A minibinder for a Streptomyces NIPSNAP domain

The site on this target, a NIPSNAP domain-containing protein from an unclassified Streptomyces, is a helical surface where alanine, glycine and leucine lie among charged and polar side chains. A binder has to cover the nonpolar parts while leaving the polar groups either a partner or access to water. All structures and binding outcomes here are computational estimates, and none has been measured.

Target sequence, possibly one domain of the protein: MITCHLRYEIDPRQVSAFEEYVTGWIPIVNRLGGTHHGCFLPSEGANDIAYALFSFPSLAAYESYREAIRRDAEARGLWQLSEQTGCIRRFDRTFLRPVTGVTGARATA

Starting binder, 82 residues: GAEEVVRSILRFPRLPIVLTVLLSQIMKLLRKMRRSGGGSEKDREKLEDTGEIFVENVKKFPELGEPLEEAVERLKEELAKQ

Predicted starting complex, target first:
């Protein structure tokens, strides 16, 4: 199991576009072998930082997902949304080993 | 023509931003091609590709209903004439 953590620096004038962008990835990740854990928009504090988390069973599964999204029409639509609105200024992608068998493991829904 | 159909779809209330962006790109290409007498092979390829992405993305929003579906079918027909 591997978890992908995404930290976005967004344009605070484009939060609506970013919300549609990051929300649109939820069904894509889920149908292409992943598990999406949620998206988090700016609230209190910094107005331009957002997060997303999702997991795959392995790095091989993640690589297959990466290949699949290159041709996926929904993913390509979201890339056009991002490109045309400029809602994402930059992002950091980090791969993590999740802790399992601890509290909160049953809080998926 | 195709430009008139694009404008009619853009008048739909509460269009998702992804659809609005894709339609704006289609409109830009249509206008460029009209001004240049049909456009380049690259312009036609980009129009076809963007049109396919648009049609596939409309399917994400079945709640927008039959009037949108009818307008999208009309757009497909008009784009095929380009």
């Amino acid at each position: 199991m591997i978890t992908c953590h995404l930290r976005y620096e967004i344009d605070p004038r484009q939060v609506s576009a970013f919300e549609e962008y990051v929300t649109g990835w939820i069904p894509i990740v889920n149908r292409l072998g992943g598990t999406h854990h949620g998206c988090f928009l700016p609230s209190e504090g910094a107005n331009d930082i957002a997060y997303a988390l999702f997991s795959f069973p392995s790095l091989a599964a993640y690589e297959s997902y990466r290949e699949a999204i290159r041709r996926d029409a929904e993913a390509r639509g979201l890339w056009q949304l991002s490109e045309q609105t400029g809602c994402i200024r930059r992002f950091d992608r980090t791969f993590l080993r999740p802790v399992t068998g601890v509290t909160g493991a049953r809080a998926t829904a | 023509g195709a430009e008139e159909v694009v404008r009619s779809i853009l008048r739909f209330p509460r269009l998702p931003i992804v659809l609005t962006v894709l339609l704006s790109q289609i409109m830009k290409l249509l206008r460029k091609m009209r001004r240049s007498g049909g456009g380049s092979e690259k312009d036609r390829e980009k129009l076809e590709d963007t049109g396919e992405i648009f049609v596939e993305n409309v399917k994400k929003f079945p709640e927008l209903g039959e009037p949108l579906e009818e307008a999208v079918e009309r757009l497909k027909e008009e784009l095929a004439k380009q």

Two binder helices form the starting interface. Helix 2 sets I17, V18, V21, L22 and Q25 against target S16, A17, E20, G77, Q80, L81 and Q84. Helix 3 brings D49, I53, E56, N57 and K60 to target A73, E74 and R76. Each mutant carries one swap in the binder and is compared with the running best, initially the starting design.

Mutant 1. I17R is predicted to bind far worse. Binder I17 lies against target S16, A17, E20 and L81, and its backbone forms a hydrogen bond to E20. With arginine, the complex cannot be modelled with confidence. A pairing with the target's glutamate might look attractive, but a long, charged side chain is probably a poor substitute for compact hydrocarbon beside alanine and leucine.

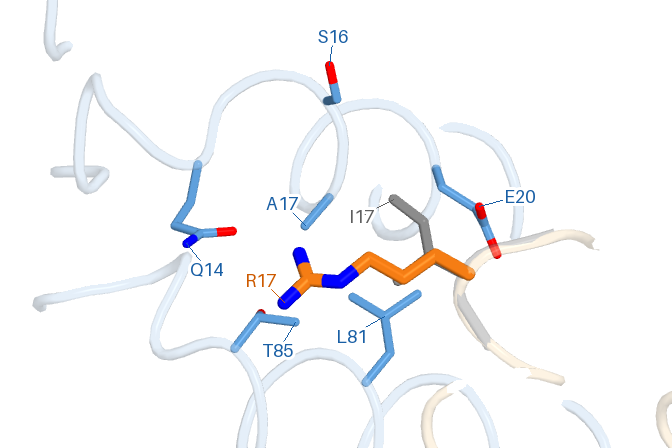
I17R overlaid on the earlier pose near target S16, A17, E20 and L81, with the old side chain gray, the new one orange and target residues blue. These views use one predicted model apiece and draw its polar contacts as dashes; the description keeps to bonds found in a majority of the models.

Mutant 2. L22H comes out far behind in the prediction. The leucine, on binder helix 2, rests against target Q80, and the histidine mutant has no reliable placement on the target. Although glutamine ends in an amide, its stem is nonpolar, and leucine may cover it better than a flat, polar ring can.

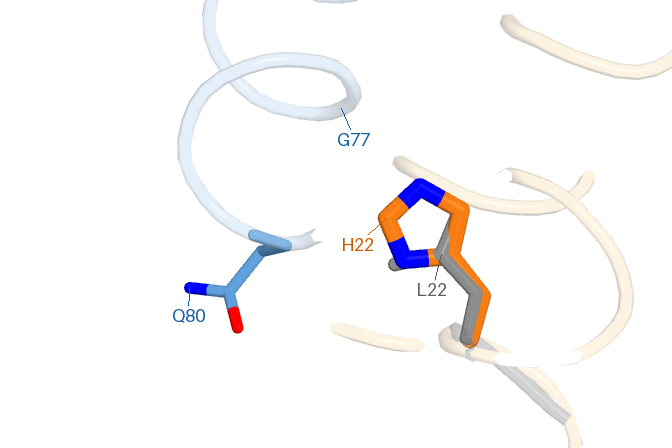
L22H overlaid on the earlier pose, beside target G77 and Q80.

Mutant 3. With I53Q, the design is predicted to bind much worse. I53, on binder helix 3, leans on target R76, whereas the glutamine version yields no trustworthy complex. Arginine offers a stretch of methylene groups as well as a charge, and an amide presumably shields that stretch less well than isoleucine does.

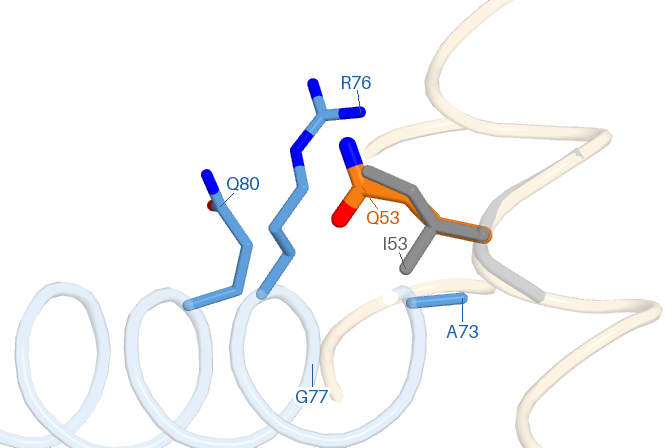
I53Q overlaid on the earlier pose, with target A73, R76, G77 and Q80.

Mutant 4. Q25M is predicted to bind better. The binder's glutamine touches only target Q84, while methionine keeps that contact and also reaches Q80. Its flexible, largely nonpolar side chain can plausibly lie along both glutamines at little cost in lost hydration. Q25M enters the running best.

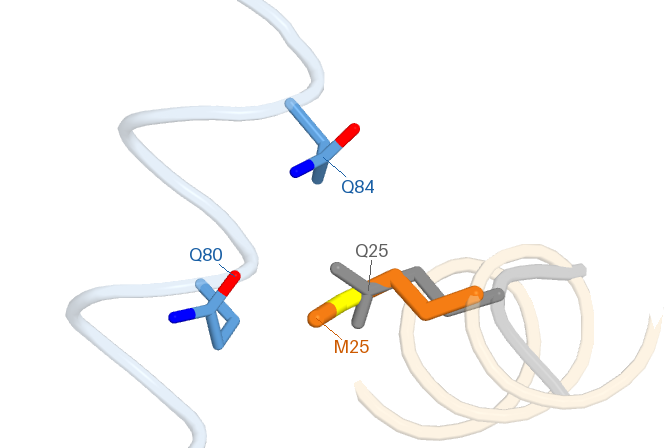
Q25M with target Q80 and Q84.

Mutant 5. E56D falls far behind in the prediction. Both acids touch target A73 from binder helix 3, but elsewhere binder V21 loses a contact with target Q80 that it makes in the running best. These small differences hardly explain so large a drop. Aspartate holds its charge closer to the backbone and favors helices less than glutamate, either of which could unsettle the fit.

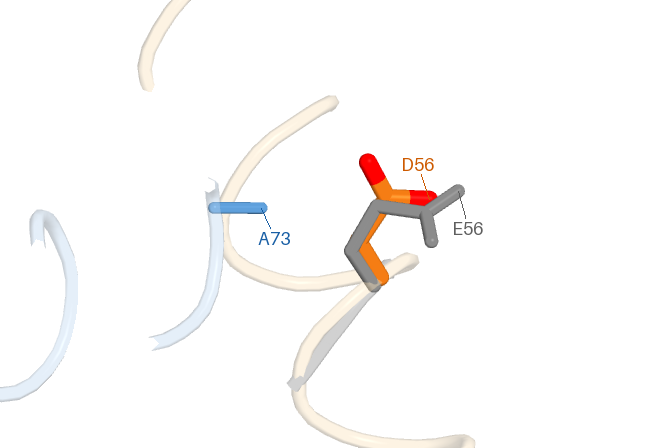
E56D beside target A73.

Mutant 6. V21L is predicted to bind far worse. Valine sits in the middle of the contact face of binder helix 2, meeting target Q80, L81 and Q84. Leucine leaves the binding arrangement uncertain. Since both residues are hydrophobic, shape is the likely problem: the longer side chain may hold the helix away from the target.

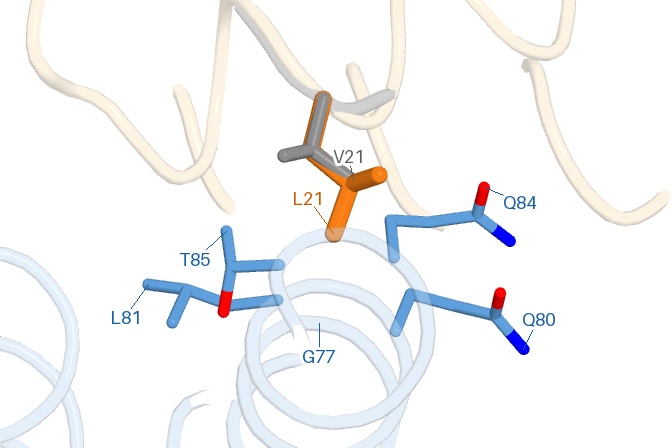
V21L overlaid on the earlier pose, among target G77, Q80, L81, Q84 and T85.

Mutant 7. D49M comes out behind in the prediction. The aspartate on binder helix 3 forms a salt bridge with target R76. Methionine still touches that arginine but cannot pair with its charge, and nonpolar contact alone apparently does not make up the loss.

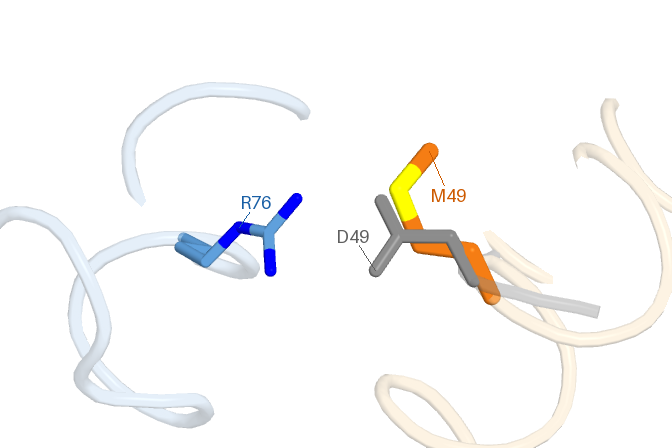
D49M beside target R76.

Mutant 8. The prediction puts E56A ahead. Binder E56 lies against target A73, which alanine only grazes, so added contact does not account for the gain. More likely it helps to remove a carboxylate from beside a methyl group that cannot pair with it, and alanine also suits a helix well. The running best now carries Q25M and E56A.

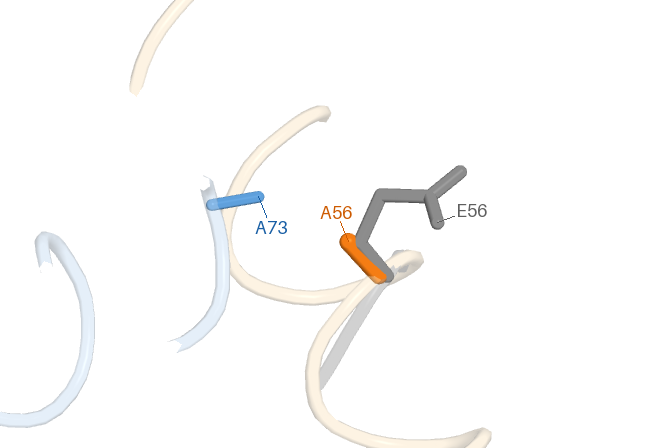
E56A beside target A73.

Mutant 9. S24N leaves predicted binding about the same. Position 24 is on binder helix 2, next to M25, but neither serine nor asparagine makes a lasting contact with the target. Exchanging small polar residues here seems to matter little, and the running best keeps serine.

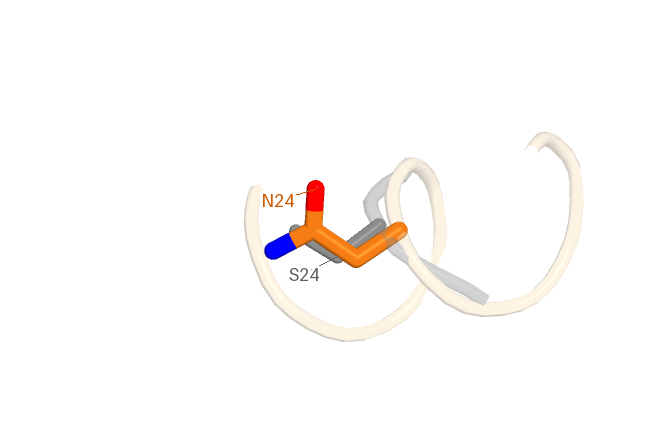
S24N, with no target residue close enough to be drawn.

Mutant 10. E70K is essentially level with the running best in the prediction. The swap reverses a charge on binder helix 4, where neither side chain consistently meets the target. That separation probably explains the indifference, and E70 stays.

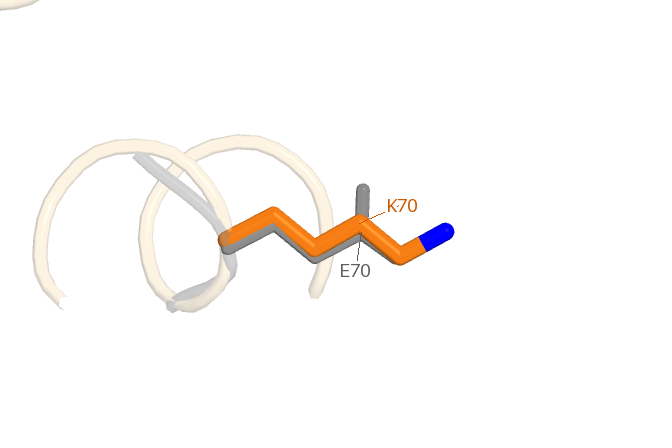
E70K, with no target residue within drawing range.

Mutant 11. L22M is predicted to bind worse. Methionine meets target Q80 just as the binder's leucine does, so the contacts leave the loss unexplained. The setback is milder than with histidine, suggesting that nonpolar character supplies part of what this position needs and leucine's branched, less flexible shape supplies more.

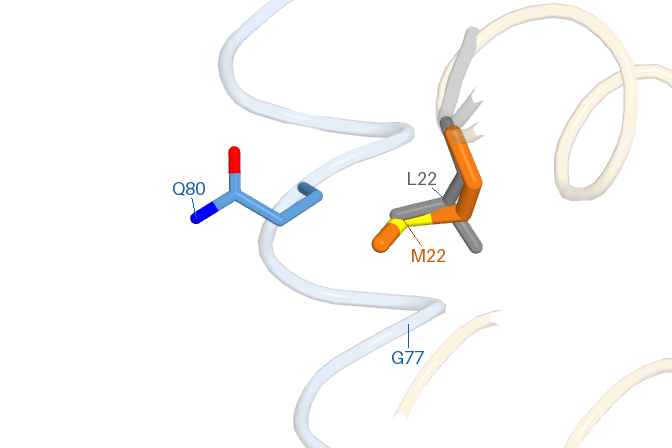
L22M with target G77 and Q80.

Mutant 12. D49E makes no appreciable difference to predicted binding. Glutamate preserves the salt bridge to target R76 and adds some contact along that side chain. Taken with the methionine result, this suggests that negative charge matters more than exact reach at binder position 49. The running best retains aspartate.

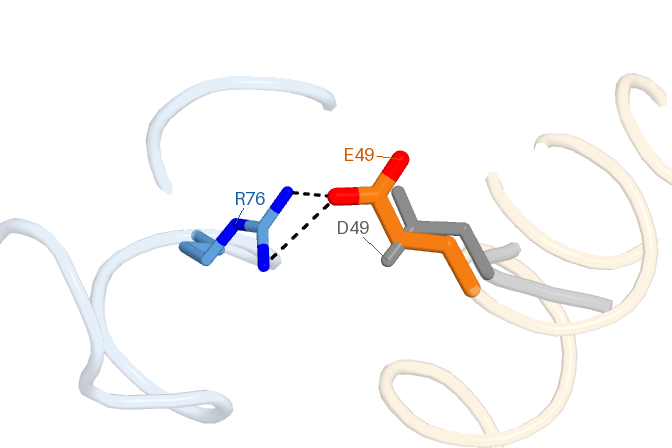
D49E beside target R76.

Mutant 13. V18A ends up behind in the prediction. Binder V18 covers target G77 and L81 in the running best, and its backbone forms a hydrogen bond to target E20. Alanine keeps that bond and the L81 contact but no longer reaches G77, while nearby binder V21 loses touch with L81. Glycine has no side chain to meet the binder halfway, so shrinking its partner probably leaves a gap.

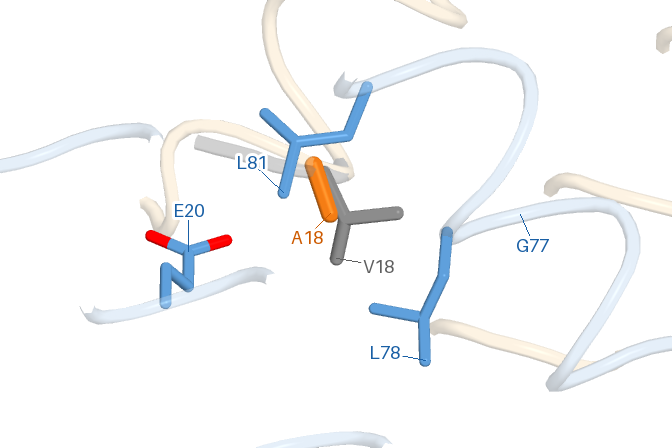
V18A with target E20, G77, L78 and L81.

Mutant 14. A56I is predicted to bind much worse. The binder's alanine only brushes target A73, yet with isoleucine there is no dependable model of the complex. Hydrophobicity alone is evidently not enough here. Isoleucine and aspartate both branch close to the backbone, which may crowd this spot or disturb the helix in a way that glutamate and alanine avoid.

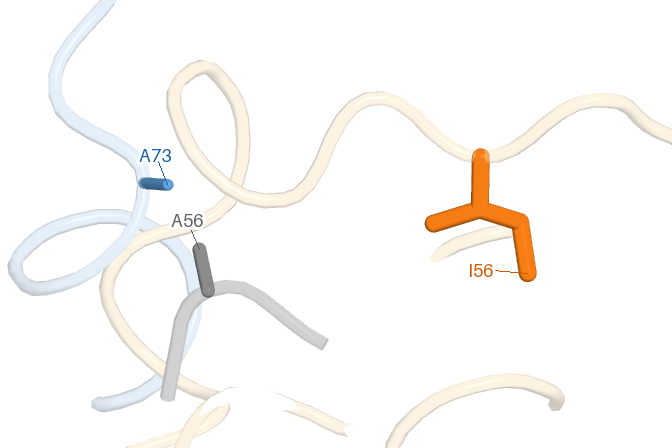
A56I overlaid on the earlier pose, beside target A73.

Mutant 15. For L22D, the prediction comes out far behind. Aspartate replaces the binder leucine lying against target Q80, and no convincing bound arrangement emerges. A short, charged side chain would give up nonpolar cover and be costly to shield from water. This fits the series at position 22, where both polar replacements fare much worse and methionine loses less.

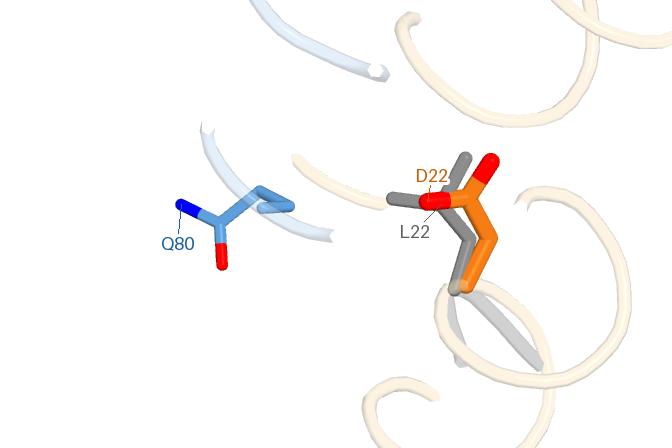
L22D overlaid on the earlier pose, beside target Q80.

Mutant 16. V18L is predicted to bind better. The binder's leucine keeps the backbone hydrogen bond to target E20 and touches G77 and L81, as valine does. With the partners unchanged, the gain can only be inferred to come from filling the space over the glycine more fully. That reading fits the predicted order of alanine, then valine, then leucine. V18L joins the running best.

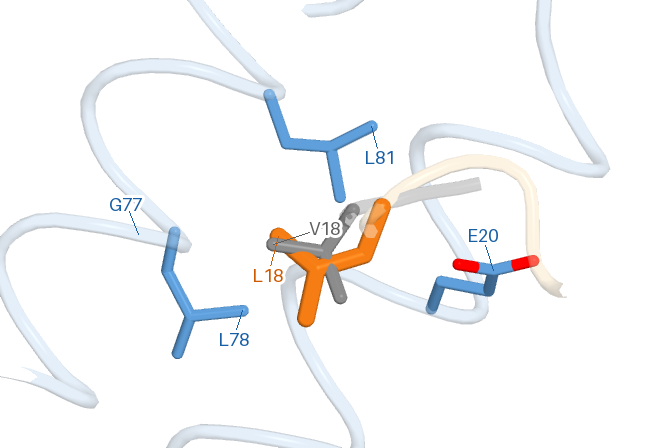
V18L with target E20, G77, L78 and L81.

The best design overall combines V18L, Q25M and E56A. It is predicted to bind far better than the starting design, and its interface is modelled with confidence.

Final binder: GAEEVVRSILRFPRLPILLTVLLSMIMKLLRKMRRSGGGSEKDREKLEDTGEIFVANVKKFPELGEPLEEAVERLKEELAKQ

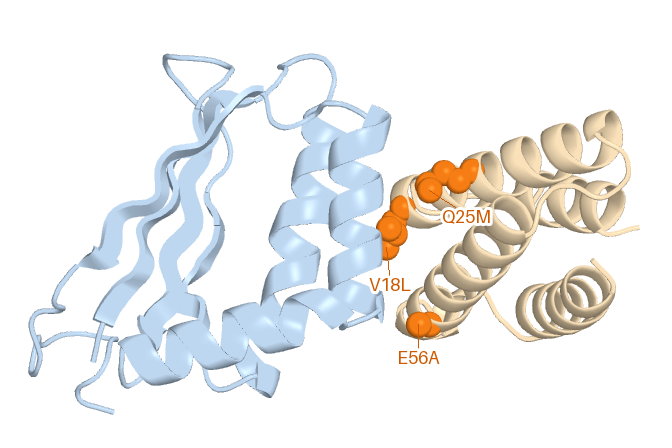
The whole final complex, with the target pale blue, the binder pale orange and the side chains that differ from the start shown as orange spheres.

For this target, the predictions favor a nonpolar face on binder helix 2, sized position by position. I17 covers target S16, A17, E20 and L81, and L18 covers G77 and L81, with both backbones forming hydrogen bonds to E20. A compact V21 fits against target L81 and Q84, L22 meets Q80, and M25 spans Q80 and Q84. On helix 3, the predictions favor an acid at 49, either aspartate or glutamate, to pair with target R76, a nonpolar I53 alongside that arginine, and a small alanine at 56 near target A73. Binder N57 forms a hydrogen bond to the backbone of target A73 and binder K60 touches target E74, though neither is varied here.

The predictions argue against arginine at binder position 17, polar residues at 22 or 53, and an uncharged replacement for the acid at 49. They also disfavor shrinking 18, enlarging 21, trading leucine for methionine at 22, and putting aspartate or isoleucine at 56. The same valine-to-leucine swap helps predicted binding at 18 and badly hurts it at 21, so the modelled preference is for nonpolar side chains matched to the room the target leaves at each position.